The surface we are looking at belongs to an archaeal UspA domain-containing protein. Our binder, a nanobody, covers parts of its helices, the edge of a strand, and two loops, one short and one long.

Here is the target: MIKKKISKILVPLDGSQNSIRGLEMAITLARNCNAIITGIYSINTPPHSEFRGVGSVRESFNKQVKEFMEESKTLAAKNGIMFKEKITNGEIGYNR

And here is the starting nanobody: EVQLQASGGGFVQPGGSLRLSCAASGSTDSIYAIGWFRQAPGKEREFVSAIRLVGSGKSYYADSVKGRFTISRDNSKNTVYLQMNSLRAEDTATYYCAPIPLGSIEPTYDYWGQGTQVTVSS

Here is the predicted structure of the unmutated complex.
Amino acid sequence: MIKKKISKILVPLDGSQNSIRGLEMAITLARNCNAIITGIYSINTPPHSEFRGVGSVRESFNKQVKEFMEESKTLAAKNGIMFKEKITNGEIGYNR
Amino acid sequence: EVQLQASGGGFVQPGGSLRLSCAASGSTDSIYAIGWFRQAPGKEREFVSAIRLVGSGKSYYADSVKGRFTISRDNSKNTVYLQMNSLRAEDTATYYCAPIPLGSIEPTYDYWGQGTQVTVSS
Repeated sequence: MIKKKISKILVPLDGSQNSIRGLEMAITLARNCNAIITGIYSINTPPHSEFRGVGSVRESFNKQVKEFMEESKTLAAKNGIMFKEKITNGEIGYNR
Repeated sequence: EVQLQASGGGFVQPGGSLRLSCAASGSTDSIYAIGWFRQAPGKEREFVSAIRLVGSGKSYYADSVKGRFTISRDNSKNTVYLQMNSLRAEDTATYYCAPIPLGSIEPTYDYWGQGTQVTVSS
């Protein structure tokens, strides 16, 4: 009988303080289990904008996800934990 | 279920100042950023400013308000402020605040409250 152990922990990350707390808890668990963390961000950006004035800030917003995932990777690495990022499409219900 | 309420609008002469407040009804720990938006009659809604609620608190400004407006927050209260200086007639609008998710420049429409009116006129 093969005994399974926890080797991967999936952490949803949305950049909020709650998601950072969730990552910190996952790091603690990963240390105890010798697991790696996969941090998951789901893209949920509407395809249409009704707002003016976003032009010059759009580039800053586009790189925020990568910056946050790099911060998360650094936090895990400081605790000796391998962190893999995963960016997925938001799947919920927006077919035309 | 956090709700955001904008307040602090009023009538002011050109060159004047106002400070708007965006008060959260509860914890903002599930919110990445809060943004200010405005809409004048007959015009499209316009992004004004945003502030990240996590980490260093990075701030963003539309080009039309850079150097005149300053966004900030009170860490001991769930309130974000928009300090508006050197106001112009074209700043006249209803101002709204709304949560902005990570990786987006758009709020969800569910957080549009009544807004607060700013009128800049001589």

Numbering runs sequentially along each chain, with no antibody scheme. The structures are computed rather than measured, and every statement about binding is a prediction based on a modeled interface.

At the outset, the nanobody's CDR1 lies against the target's stretch from G15 to R21. CDR3 reaches the target's Y41, F51 and the helix carrying F61 and F68, while framework residues gather around F51 and F61 too. Each candidate makes one replacement in the current lead, which for now is the starting design.

We begin in CDR3, with E106Q. The complex between the target and this variant is predicted to hold together more tightly than the current lead's. The glutamate rests on the target's F51, whereas the glutamine rests on P46. A neutral amide may suit this loop, which carries its own acid at E50, better than another negative charge does. We carry E106Q forward.

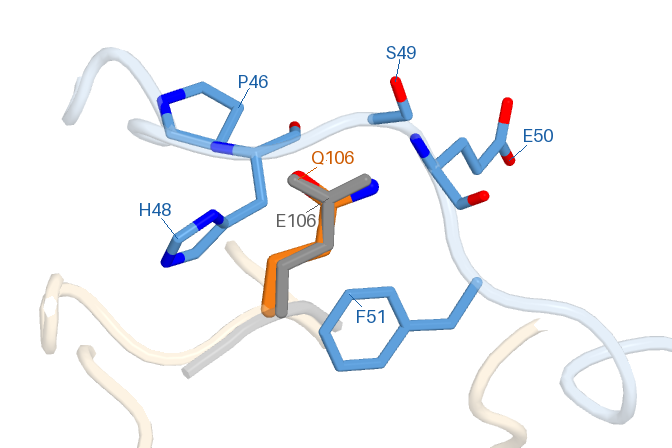
E106Q beside target residues P46, H48, S49, E50 and F51, with the old side chain gray, the new one orange and the target's residues blue. Throughout, dashed lines are the polar contacts of just the one model drawn; only those that persist from model to model count as bonds in the text.

As long as G103S, also in CDR3, is included, the binder is expected to fall far short of the current lead. The glycine only grazes the target's Y41, F61, Q64 and V65, yet with serine the model finds no convincing pose. Perhaps there is no room for a side chain, or the loop needs a backbone shape that glycine adopts easily.

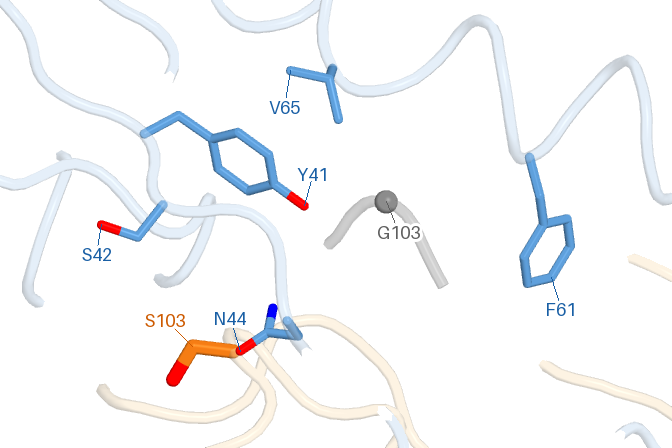
G103S, laid onto the earlier pose, with target residues Y41, S42, N44, F61 and V65.

Next door, L102D seems to disfavor complex formation strongly in the model. The leucine nestles among the target's D14, Y41, Q64, V65 and F68, and its backbone hydrogen-bonds to Y41. Aspartate yields no reliable pose, plausibly because it brings a charge into a largely greasy pocket, close to another acid.

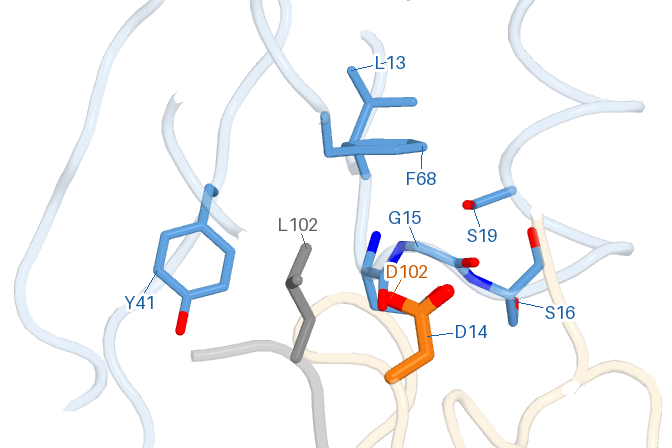
L102D, laid onto the earlier pose, with target residues including D14, Y41 and F68.

Now the binder is altered by L102V, and its predicted grip is greatly loosened. Valine still reaches the target's D14, Y41, Q64 and V65, but the F68 contact and the backbone hydrogen bond disappear. A new salt bridge from the binder's R52 to the target's E67 does not make up for this. Being hydrophobic is apparently not enough, and the pocket seems to need leucine's reach.

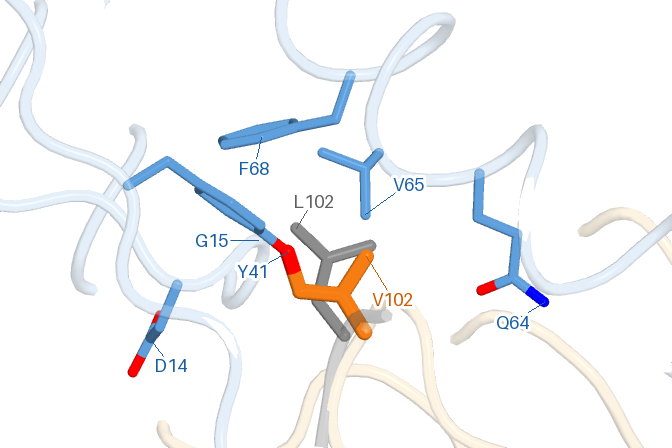
L102V with target residues D14, G15, Y41, Q64, V65 and F68.

Let's move to CDR1 and Y32V. Per the model, binding moves downward from the current lead. The tyrosine lies against the target's G15 and Q64, while valine touches G15 and S16 and no longer spans to the helix. The binder's D29 also loses its hydrogen bond to the target's S16, and L102 its contact with D14, so the large ring may help seat its neighbors.

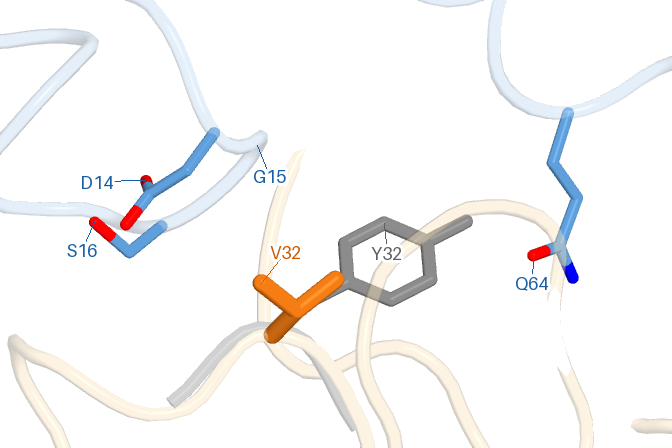
Y32V with target residues D14, G15, S16 and Q64.

Back in CDR3, the L102N variant is predicted to bind much worse than the current lead. Leucine's contacts around the target's Y41 and F68 give way to no dependable pose at all. Asparagine is uncharged, so charge alone is unlikely to explain the aspartate result. Together, the three variants suggest that this pocket wants both nonpolar character and the right shape.

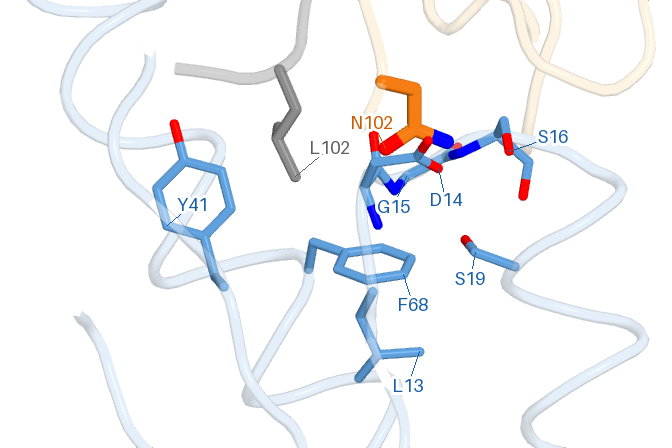
L102N, laid onto the earlier pose, with target residues including D14, Y41 and F68.

With P101T, one step along CDR3, the modeled complex is far less tight than the current lead's. The proline has no lasting target contact here, and threonine merely brushes the target's Y41. The losses turn up in the framework, where E46 gives up a salt bridge to the target's R52, and F47 its contact with F61. My inference is that proline's rigid ring shapes the loop and so helps position the whole binder.

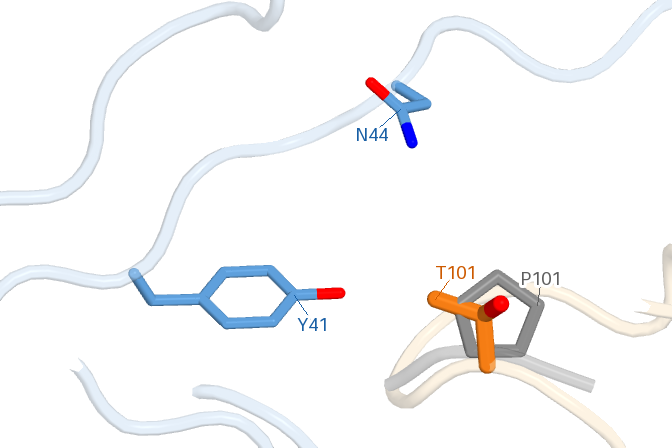
P101T with target residues Y41 and N44.

With I105P in CDR3, the binder is expected to outbind the current lead. Isoleucine touches the target's V54, R58 and F61, and proline keeps V54 and F61. Beside it, the binder's Q106 gains hydrogen bonds to the backbone of the target's S49 and F51. Some contacts go, including the binder's E46 salt bridge and its P107 contact with F51. Proline may hold the loop so that the glutamine can engage. The current lead is now I105P/E106Q.

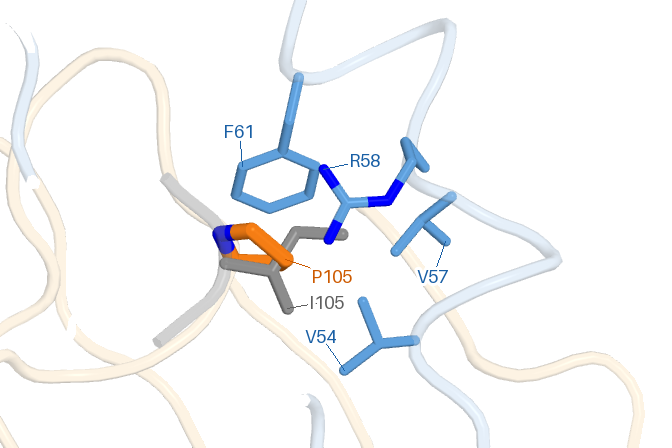
I105P with target residues V54, V57, R58 and F61.

In CDR1, S30H seems to leave predicted complex formation essentially unaffected. Serine skims the target's S16 and N18, and histidine does the same while adding a faint touch on D14. The binder's Q106 loses its contact with the target's E50, at no evident cost. This looks like a forgiving rim position, and we keep the serine.

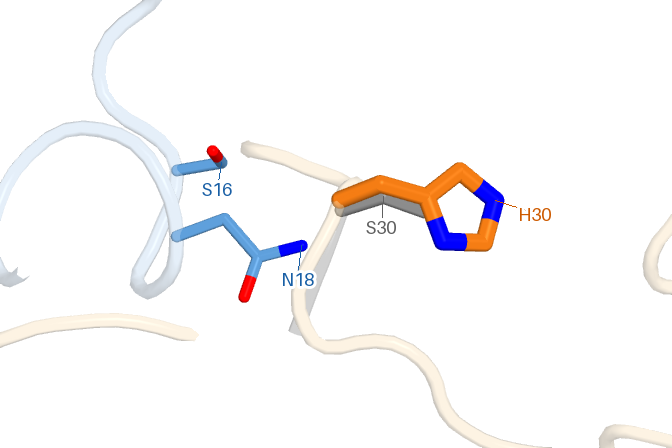
S30H with target residues S16 and N18.

The binder is next altered by T108S, in CDR3, and its computed grip stays about as it was. Threonine lightly brushes the target's loop from N44 to P47, and serine brushes only N44. Although the binder's Q106 drops its hydrogen bond to the target's S49, the missing methyl group seems to matter little. The current lead stands.

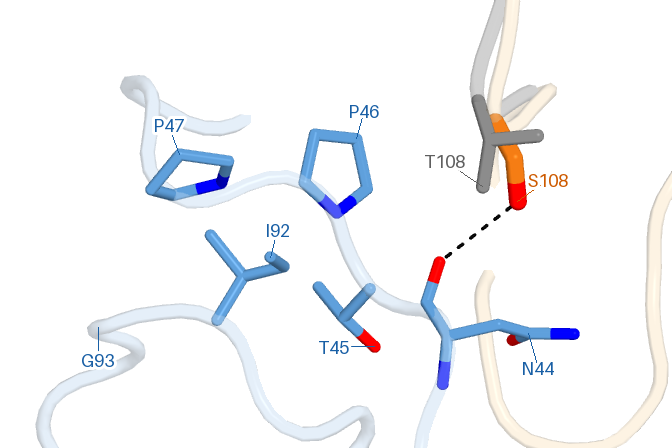
T108S with target residues including N44, T45, P46 and P47.

Consider D29K, in CDR1. Per the model, binding moves sharply downward. The aspartate forms a salt bridge with the target's R21, while its backbone hydrogen-bonds to S16, Q17 and N18. Lysine keeps those backbone bonds but loses the bridge, and probably repels the arginine. The pose shifts, and even the binder's distant Q106 loses its hydrogen bond to the target's F51.

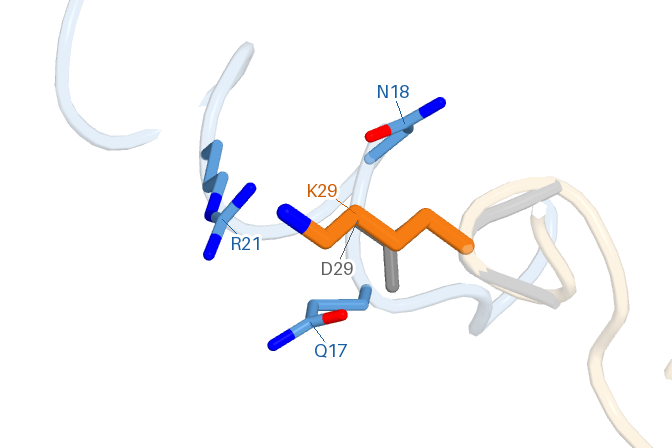
D29K with target residues Q17, N18 and R21.

Next to the current lead, the CDR3 variant Q106K is predicted to bind worse. By now the glutamine rests on the target's P46, E50 and F51 and hydrogen-bonds to the backbone of S49 and F51. Lysine retains only the P46 contact and the S49 bond, and it forms no salt bridge with E50. Since glutamine ranks above both an acid and a base, the amide's fit to this backbone probably matters more than charge pairing.

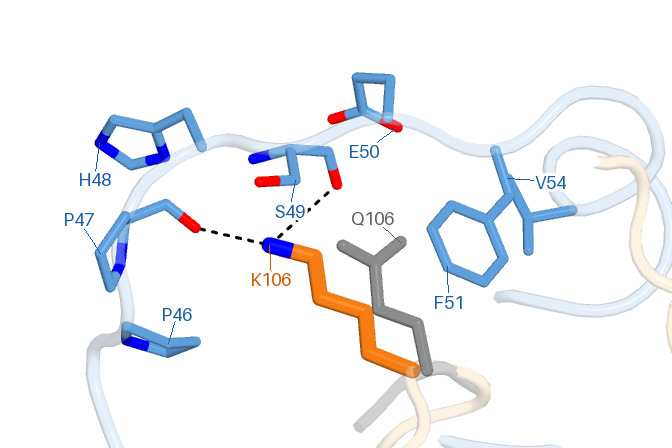
Q106K with target residues including P46, S49, E50 and F51.

With D110Y, toward the end of CDR3, the modeled complex is about as tight as the current lead's. The aspartate hardly reaches the target's H48, and tyrosine makes no consistent contact. A large ring presumably adds nothing where it has no partner, and we leave this replacement behind.

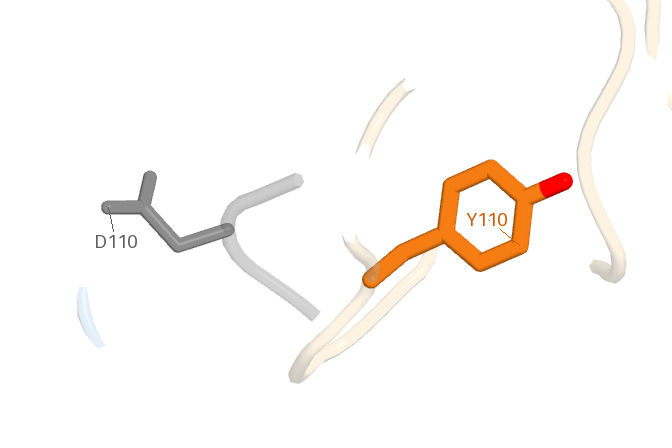
D110Y, with the old binder laid onto the new pose and no target residue near enough to be drawn.

As long as P101L is included, the binder is expected to underperform the current lead by a wide margin. In this lead the proline rests on the target's N44, and with leucine the model cannot settle on a pose. Both a polar and a greasy substitute now fare poorly, which supports a role for proline's backbone constraint.

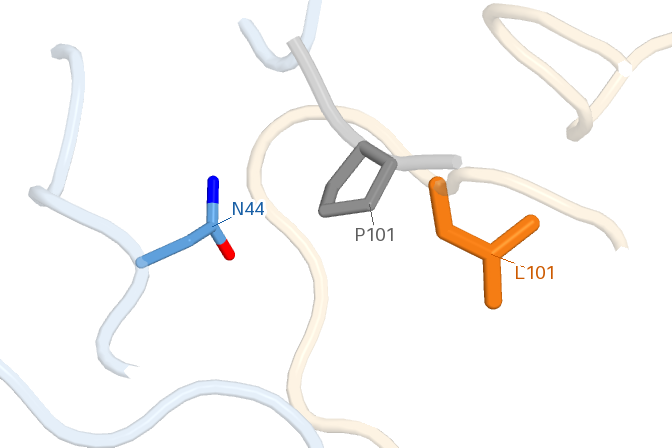
P101L, laid onto the earlier pose, with target residue N44.

Relative to the current lead, D29T seems to disfavor complex formation in the model. Threonine preserves the backbone bonds to the target's S16, Q17 and N18 and even adds a hydrogen bond to N18, but the R21 salt bridge is gone. Notice the order: acid first, neutral second, base far behind. That is what we would expect opposite an arginine.

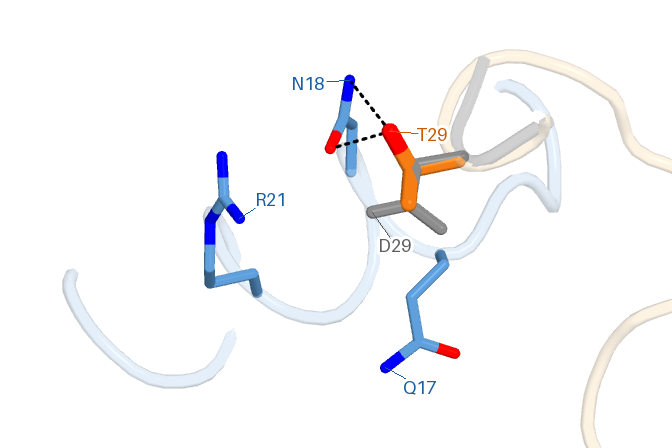
D29T with target residues Q17, N18 and R21.

The binder is altered by G103A, and its predicted grip becomes much looser. Glycine sits lightly against the target's Y41, F61, N62, Q64 and V65, whereas alanine gives no trustworthy pose. Even a methyl group appears to be too much, echoing serine, though we cannot separate crowding from backbone strain.

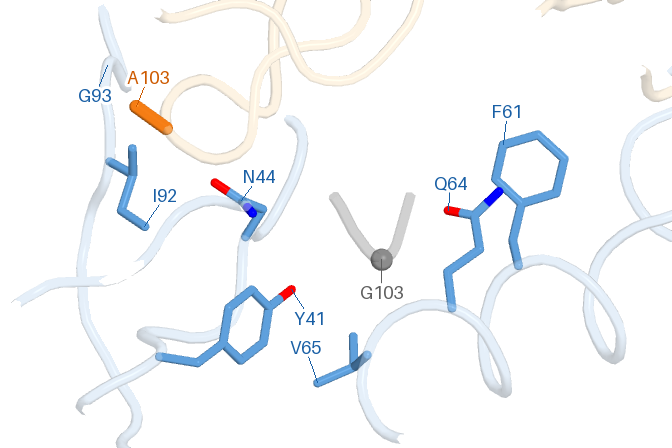
G103A, laid onto the earlier pose, with target residues including Y41, F61, Q64 and V65.

Turning to CDR2, we have R52L. Per the model, binding drops steeply from the current lead. The binder's arginine, which pairs with the target's E71 in the starting design, here only grazes Q64 and E67, yet leucine leaves no credible pose. Such faint contacts do not explain the result, although a positive charge near this acidic part of the helix may help.

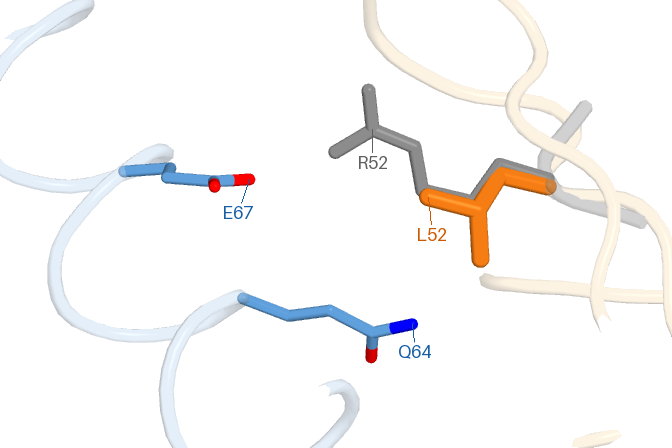
R52L, laid onto the earlier pose, with target residues Q64 and E67.

So the best design overall is I105P/E106Q. It is predicted to bind far better than the starting nanobody, with moderate confidence in its modeled interface.

Here is its sequence: EVQLQASGGGFVQPGGSLRLSCAASGSTDSIYAIGWFRQAPGKEREFVSAIRLVGSGKSYYADSVKGRFTISRDNSKNTVYLQMNSLRAEDTATYYCAPIPLGSPQPTYDYWGQGTQVTVSS

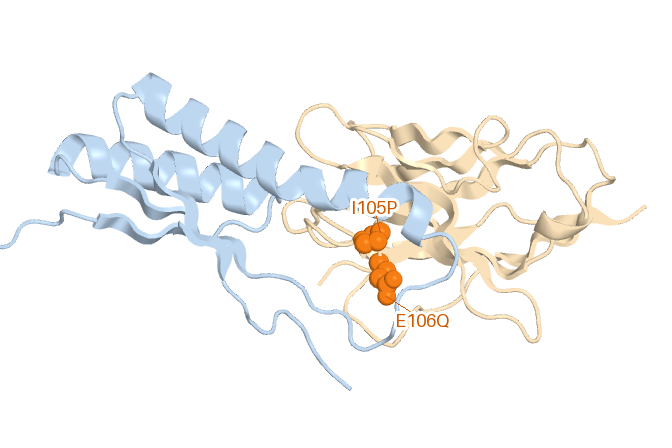
The whole final complex, target pale blue and binder pale orange, with the side chains of I105P/E106Q as orange spheres.

What, then, does this target want? The predictions favor a leucine at binder position 102, filling the pocket by the target's Y41, V65 and F68, with proline before it and glycine after it. They favor proline at 105 against the target's V54 and F61, and a neutral amide at 106 to hydrogen-bond with the long loop's backbone. In CDR1 they favor an acid at 29 facing the target's R21, and a large ring at 32 spanning G15 and Q64. The binder's R52 is worth keeping, while its framework aromatics F37, F47, Y60 and W112, never varied here, cover the target's F51 and F61.

Binder positions 30, 108 and 110 tolerate the replacements tried. What the predictions warn against is a shorter or polar residue at 102, a side chain at 103, losing the proline at 101, a charge at 106, and a positive charge opposite the target's R21.